Q: The target is a nuclear transport factor 2 family protein from Actinomycetes: MSENTTAGTWPPAPANGMVGDIVFEAAALATPIVGVEPVQALMKAVSGLYARLELGPETVDGVTTYFQWEATLPSGTEVKGATVMTRNADGLLEHVAVHQRPLNALHEFSTSLGERLQGVPGIDPSIFYQGA

The starting design is a 68-residue minibinder: SEERYRRYLEFIAEIEELERRIREVLREGGGSPEARAEVQRLKAQIDAVIMEIYMLFPASEVEAFERQ

Backbone model:
């Protein structure tokens, strides 16, 4: 078993673009995920969950960036969302908040995301909707 | 930095390859339902790459890179 400890000590900017204690919040998560490695794992899992994804343009206001998006899940369920990103003075991403609707799509998405992230260090499986 | 620029270009190259695959699918399959579904899937992959760019690179850095 590999005990590669570099996974929890990502290089600082500019290599990873994130602060080491980056916080990721989302409607699909009961509590935030913290740390570069689990956040990167989550971003990769999310990128594989859409049958259709369309991003709106970024709007920047100071250290905060906003964009809206639309998606279709493989089931055909439609999703709309907005993402808010906050960077520190050095341009490193420190916080992400993801909002989305409607509730049934959020349920389906959270369940699927939890399944993809089983066993990932730093991600507590209880933060995902358990499905019905 | 040069490392971040190289990483950015890797994302761009991935997008360009996906765009090339879309053109191939359209050329080979025309307007068939199977071809349209594959094109939609490839477009979703492009937007997923763009989403990673949004998160990893501030807009000002992307603008600077695009002036290269």
């Amino acid at each position: 078993m590999s005990e590669n400890t570099t996974a929890g000590t990502w290089p600082p900017a500019p290599a990873n673009g994130m602060v080491g204690d980056i916080v990721f919040e989302a409607a699909a998560l009961a509590t935030p995920i913290v740390g570069v490695e689990p956040v990167q794992a989550l971003m990769k899992a999310v990128s594989g969950l859409y049958a259709r994804l369309e991003l709106g343009p970024e709007t920047v206001d100071g250290v905060t960036t906003y964009f809206q998006w639309e998606a279709t899940l493989p089931s055909g369920t439609e999703v709309k969302g907005a993402t808010v990103m906050t960077r520190n003075a050095d341009g490193l991403l420190e916080h992400v908040a993801v909002h989305q609707r409607p509730l049934n799509a959020l349920h389906e998405f959270s369940t699927s995301l939890g399944e993809r992230l089983q066993g990932v260090p730093g991600i507590d499986p209880s933060i995902f909707y358990q499905g019905a | 930095s040069e490392e971040r620029y190289r990483r950015y270009l890797e994302f761009i190259a991935e997008i360009e390859e996906l765009e090339r695959r879309i053109r191939e699918v359209l050329r080979e399959g025309g307007g068939s339902p199977e071809a349209r579904a594959e094109v939609q899937r490839l477009k979703a992959q492009i937007d997923a790459v763009i989403m990673e760019i949004y998160m990893l690179f501030p807009a000002s850095e992307v603008e600077a890179f695009e002036r290269q």

Where do they meet?

A: Mainly the binder's second helix lies across the target's Met43, Leu53, Leu55 and Phe67, with Arg52 and Arg87 toward either end. All structures and outcomes here are computed predictions, not measurements.

Q: Is predicted binding worse or better with E52R?

A: Much worse. The binder's Glu52, in the second helix, grazes the target's Lys44; with arginine, no reliable complex emerges. Putting a positive charge near that lysine may be responsible.

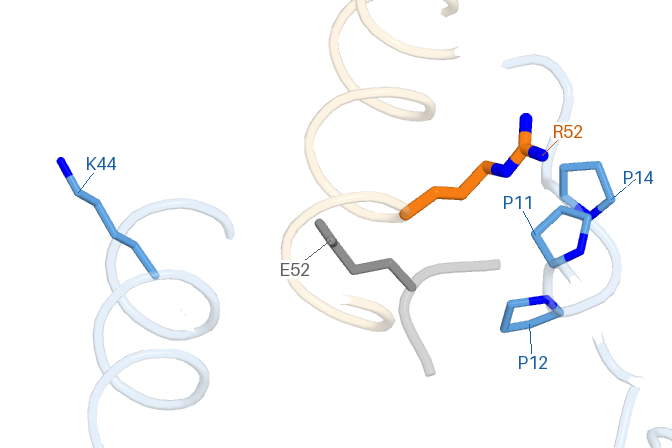
E52R near the target's Pro11, Pro12, Pro14 and Lys44, with the old side chain gray, the new orange and target residues blue. These views use one predicted model apiece and draw its polar contacts as dashes; the description keeps to bonds found in a majority of the models.

Q: Does F57W do anything to predicted binding?

A: Yes, it weakens it greatly, leaving the binder's placement uncertain. Phe57, in the loop after the second helix, only brushes the target's Arg87, so its contacts don't explain this.

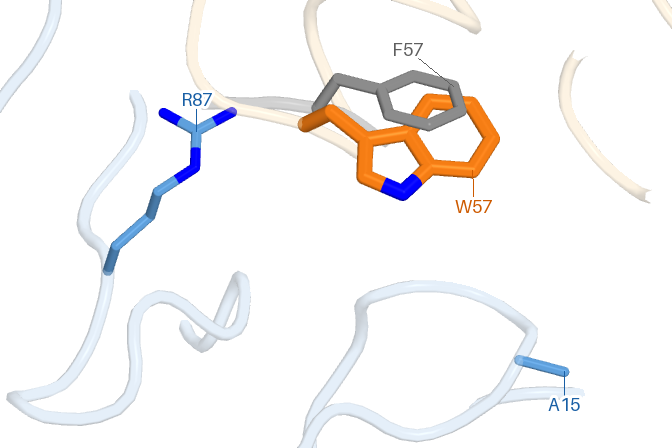
F57W beside the target's Ala15 and Arg87.

Q: Do Y54R and L56N together weaken or strengthen the modelled association?

A: They strengthen it greatly, giving a new working design. Late in the second helix, Arg54 keeps tyrosine's contacts with the target's Leu55, Glu58 and Phe67 and its hydrogen bonds to Gly56 and Arg87. Its charge may suit Glu58. Leu56 rested against the target's Met18; Asn56 only skims it, while the binder's Met55 now reaches it. Neither mutation can be credited alone.

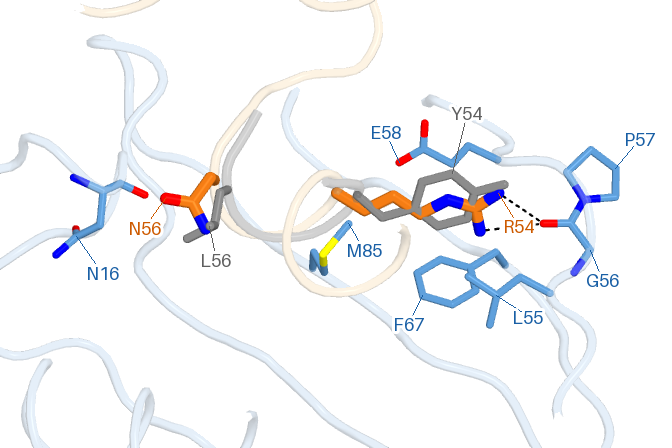
Y54R and L56N with the target's Asn16, Leu55, Glu58 and Phe67.

Q: Is R41I with M55E a predicted upgrade or downgrade?

A: A large downgrade, with no dependable binding arrangement. Arg41 hardly meets the target's Ala51, but Met55 nestles among its Met18, Phe24, Met43 and Leu93. Burying a charge in that oily pocket is the likelier problem, though the pair isn't separated.

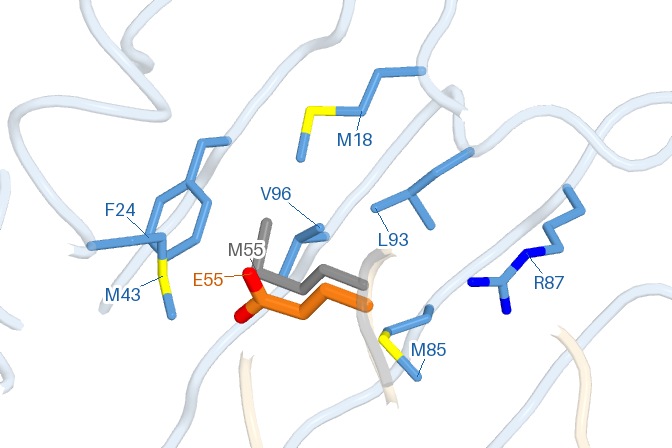
M55E, overlaid on the earlier pose, among the target's Met18, Phe24, Met43 and Leu93.

Q: Is binding expected to be worse or better with M55H and N56D?

A: Far worse, again without a trustworthy complex. Histidine is more polar and rigid than methionine and may fit that pocket badly. Aspartate also adds charge at the binder's lightly engaged position 56, so either could contribute.

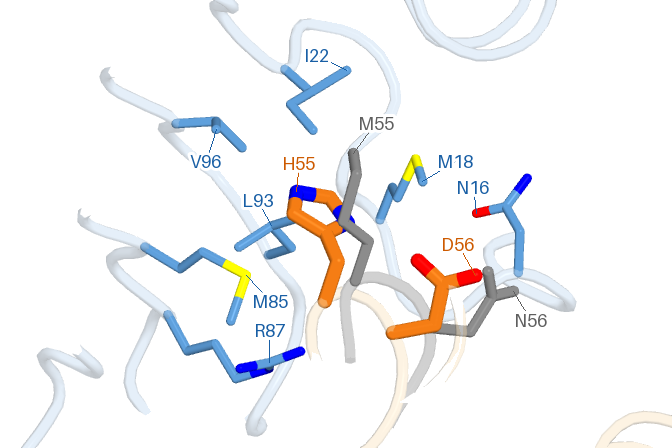
M55H and N56D, overlaid on the earlier pose, near the target's Asn16, Met18 and Leu93.

Q: Does D47A affect computed binding at all?

A: Yes, it strengthens it, and joins the working design. Midway along the second helix, Asp47 lay against the target's Leu53 and Leu55, hydrogen-bonding to the latter's backbone. Alanine keeps only the Leu53 contact, while the binder's Met51 gains Phe67. Removing a charge from between leucines apparently outweighs the lost bond.

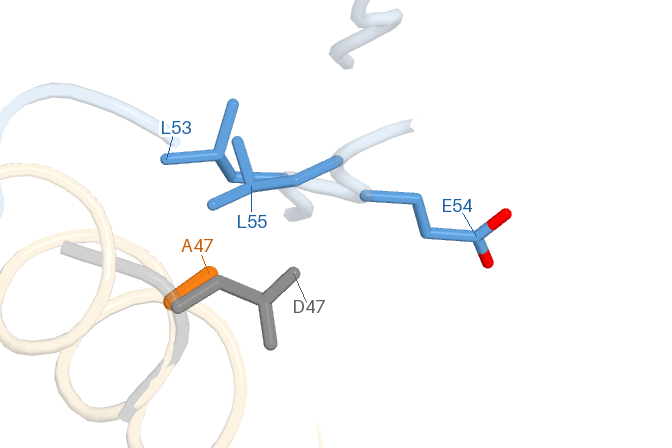
D47A against the target's Leu53 and Leu55.

Q: Does R54P weaken or strengthen the predicted association?

A: It weakens it sharply, and the binder shifts. Position 54 loses its hold on the target's Leu55, Glu58 and Phe67, along with its hydrogen bonds. Proline lacks arginine's reach and probably distorts the helix.

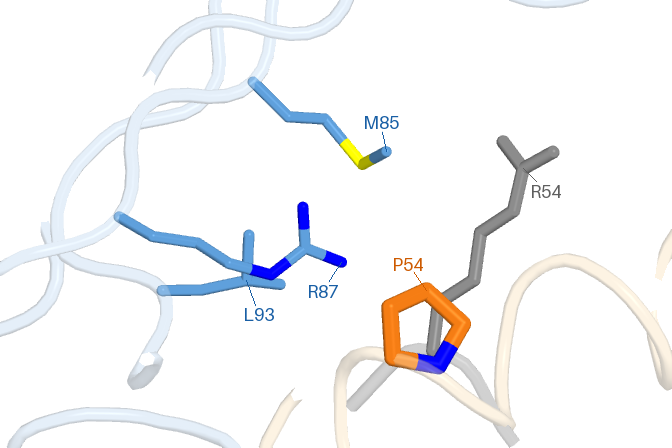
R54P with the target's Met85, Arg87 and Leu93, the old binder overlaid on the new pose.

Q: For modelled binding, is Q40E with P58R an upgrade or a downgrade?

A: Neither; a sideways move, not kept. Gln40 leaned on the target's Arg52, which glutamate only grazes despite its opposite charge. In the binder's loop, Arg58 touches the target's Arg87 as proline did.

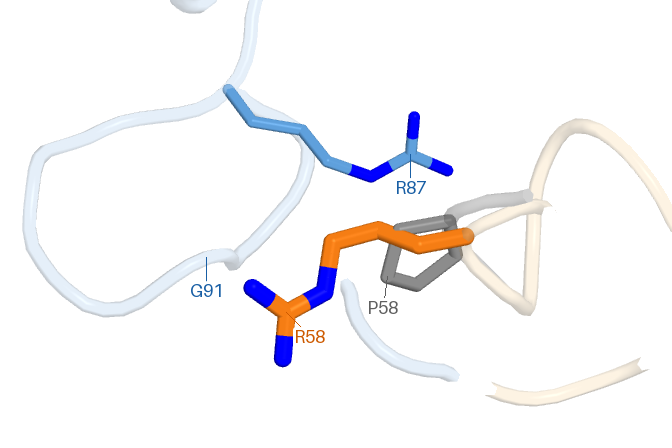
P58R beside the target's Arg87 and Gly91.

Q: Is predicted binding worse or better with A44M and E52R?

A: Worse. Met44 retains alanine's contacts with the target's Tyr50, Arg52 and Leu53, adding Ser47. The binder's new Arg52 turns toward the target's Ala7, Gly8 and Trp10, abandoning Met43 and a salt bridge to Lys44. The binder's Glu14 loses its bridge to that lysine too. Given the earlier E52R result, arginine is suspect, though methionine may share the blame.

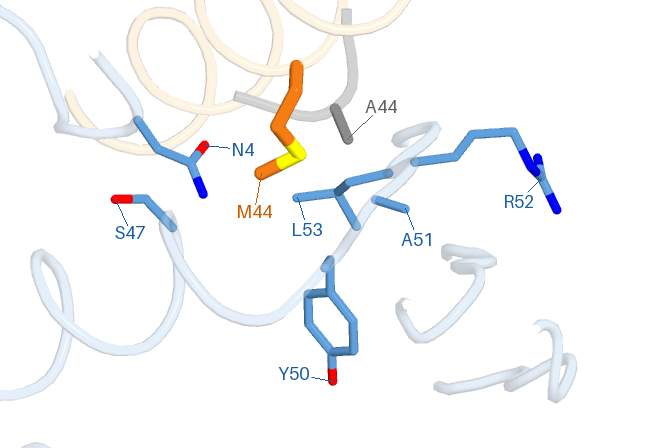
A44M with the target's Ser47, Tyr50, Arg52 and Leu53.

Q: Does P58R alone do anything to predicted binding?

A: Not really, so proline stays. Arginine preserves the contact with the target's Arg87 but brings like charges together, at no evident net cost.

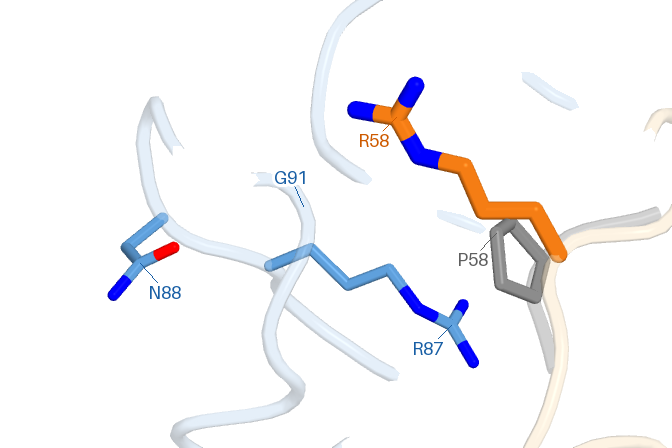
P58R near the target's Arg87, Asn88 and Gly91.

Q: Do A48V and M51I weaken or strengthen the computed association?

A: They strengthen it, and both are carried forward. Val48 still meets the target's Ser47, and Ile51 keeps methionine's partners, Met43, Leu55 and Phe67. These branched side chains may fit the middle of the interface more snugly, though their shares are unknown. The binder's Phe11 and Glu52 also gain the target's Trp10, while Glu14 and Glu52 let go of its Lys44.

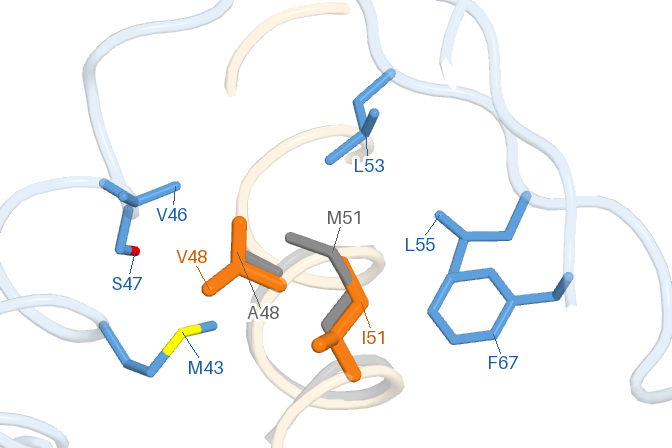
A48V and M51I facing the target's Met43, Ser47, Leu55 and Phe67.

Q: Is R7Y a predicted upgrade or downgrade?

A: Neither, and it isn't kept. In the first helix, tyrosine trades arginine's hydrogen bond to the target's Thr9 backbone for contacts with Trp10 and Asn16, retaining Pro11. The binder's Met55 loses Trp10, so gains and losses seem to cancel.

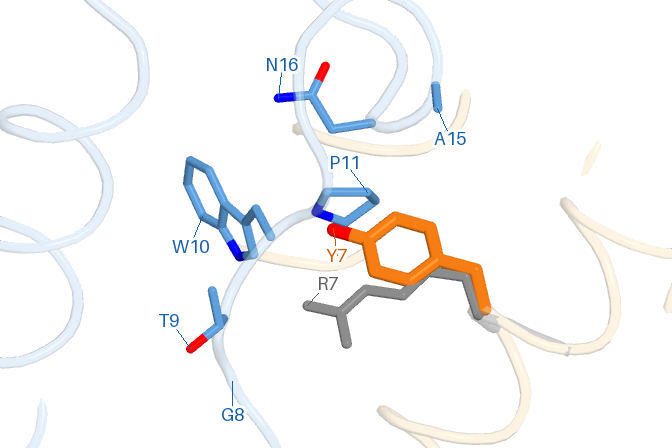
R7Y among the target's Thr9, Trp10, Pro11 and Asn16.

Q: Is modelled binding worse or better with A44E and V48A?

A: Worse. Glu44 hydrogen-bonds to the target's Gly48 backbone but gives up its Arg52 and Leu53. Ala48 scarcely reaches the target's Ser47, and the binder's Ile51 loses Phe67. Together they appear to loosen the helix's fit.

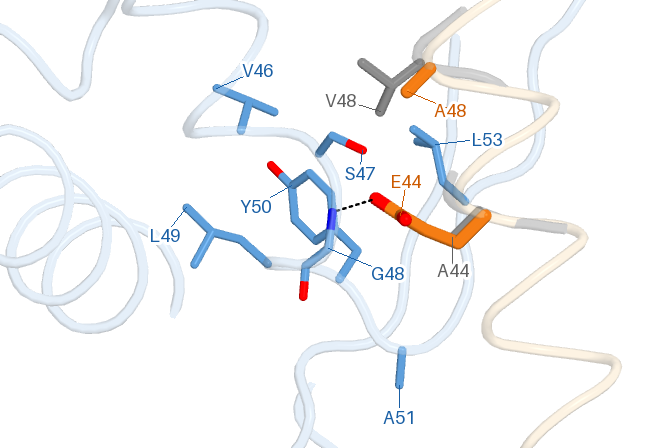
A44E and V48A near the target's Ser47, Gly48, Tyr50 and Leu53.

Q: Does A47P with A59D change predicted binding?

A: Yes, it weakens it. Pro47 touches the target's Leu53 and Leu55, as alanine does by now, but may strain the helix. In the third helix, Ala59 brushed the target's Glu58, where aspartate puts a like charge. Either could hurt.

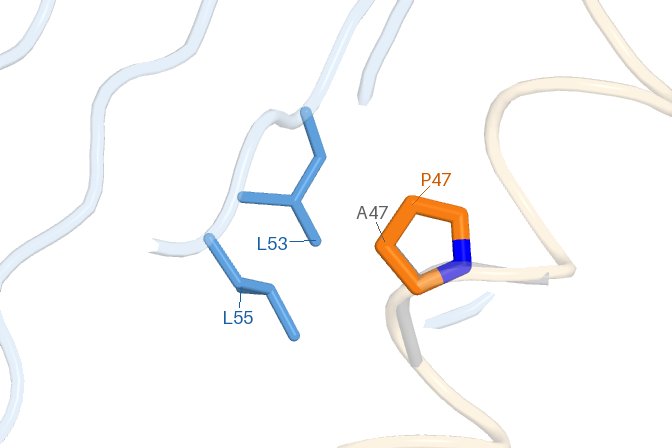
A47P against the target's Leu53 and Leu55.

Q: Do V48A and R54Y weaken or strengthen the expected association?

A: They weaken it. Ala48 still touches the target's Ser47. Tyr54 keeps the target's Glu58, Phe67 and Arg87 and adds Met85, but loses Leu55 and the Gly56 hydrogen bond. Both restore starting residues, and their effects can't be separated.

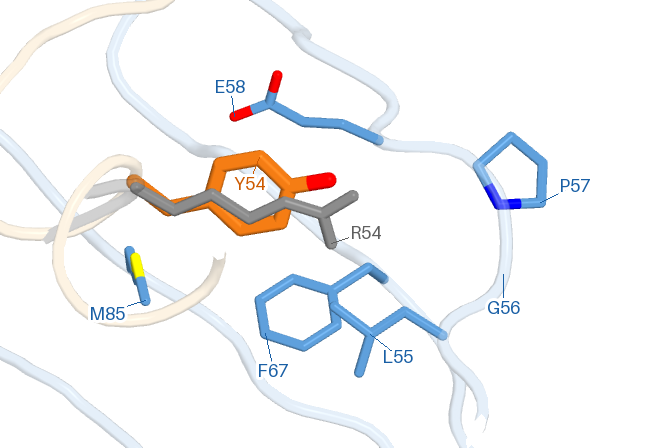
R54Y with the target's Leu55, Gly56, Glu58, Phe67 and Met85.

Q: Is Q40I with E52S a predicted upgrade or downgrade?

A: Neither, so the working design stands. Ile40 settles against the target's Arg52, which glutamine by now only skims, while Ser52 largely withdraws from the target's Trp10 and Met43. Glutamate seems dispensable here, unless isoleucine compensates.

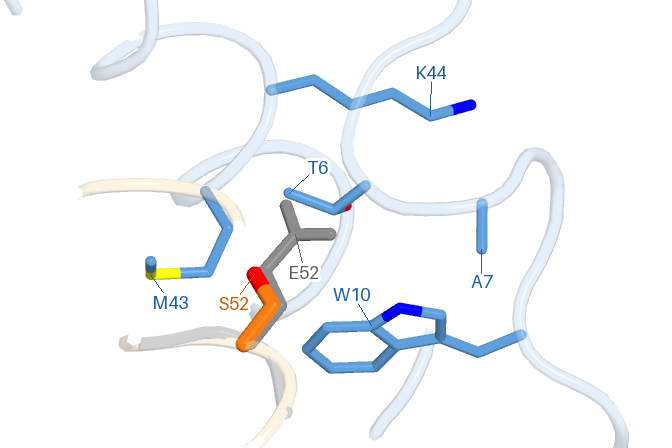
E52S near the target's Thr6, Trp10, Met43 and Lys44.

Q: Which design comes out best overall?

A: The one carrying D47A, A48V, M51I, Y54R and L56N, predicted to bind far better than the start, with a confidently modelled interface: SEERYRRYLEFIAEIEELERRIREVLREGGGSPEARAEVQRLKAQIAVVIIEIRMNFPASEVEAFERQ

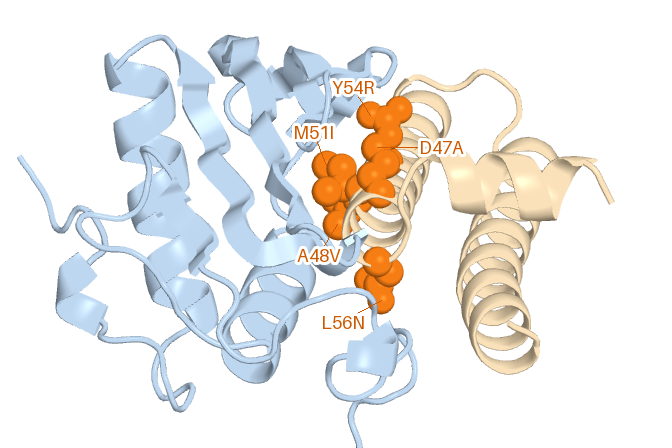
The final complex, target pale blue and binder pale orange, with changed side chains as orange spheres.

Q: So what does this target want from a binder?

A: The predictions favor an intact second helix with a largely nonpolar face: alanine at 44 and 47 by the target's Leu53, valine at 48 against its Ser47, isoleucine at 51 against its Met43, Leu55 and Phe67, and methionine at 55 in the pocket around its Met18 and Phe24. They also favor arginine at 54, reaching the target's Glu58 and Gly56, alongside asparagine at 56. Apart from Ala47, these preferences rest largely on paired changes. Binder positions 7, 40 and 58 look tolerant.

They disfavor aspartate at 47, arginine at 52, proline at 54 and tryptophan at 57. Less certainly, they argue against polar residues at 55, larger ones at 44, proline at 47 and an acid at 59.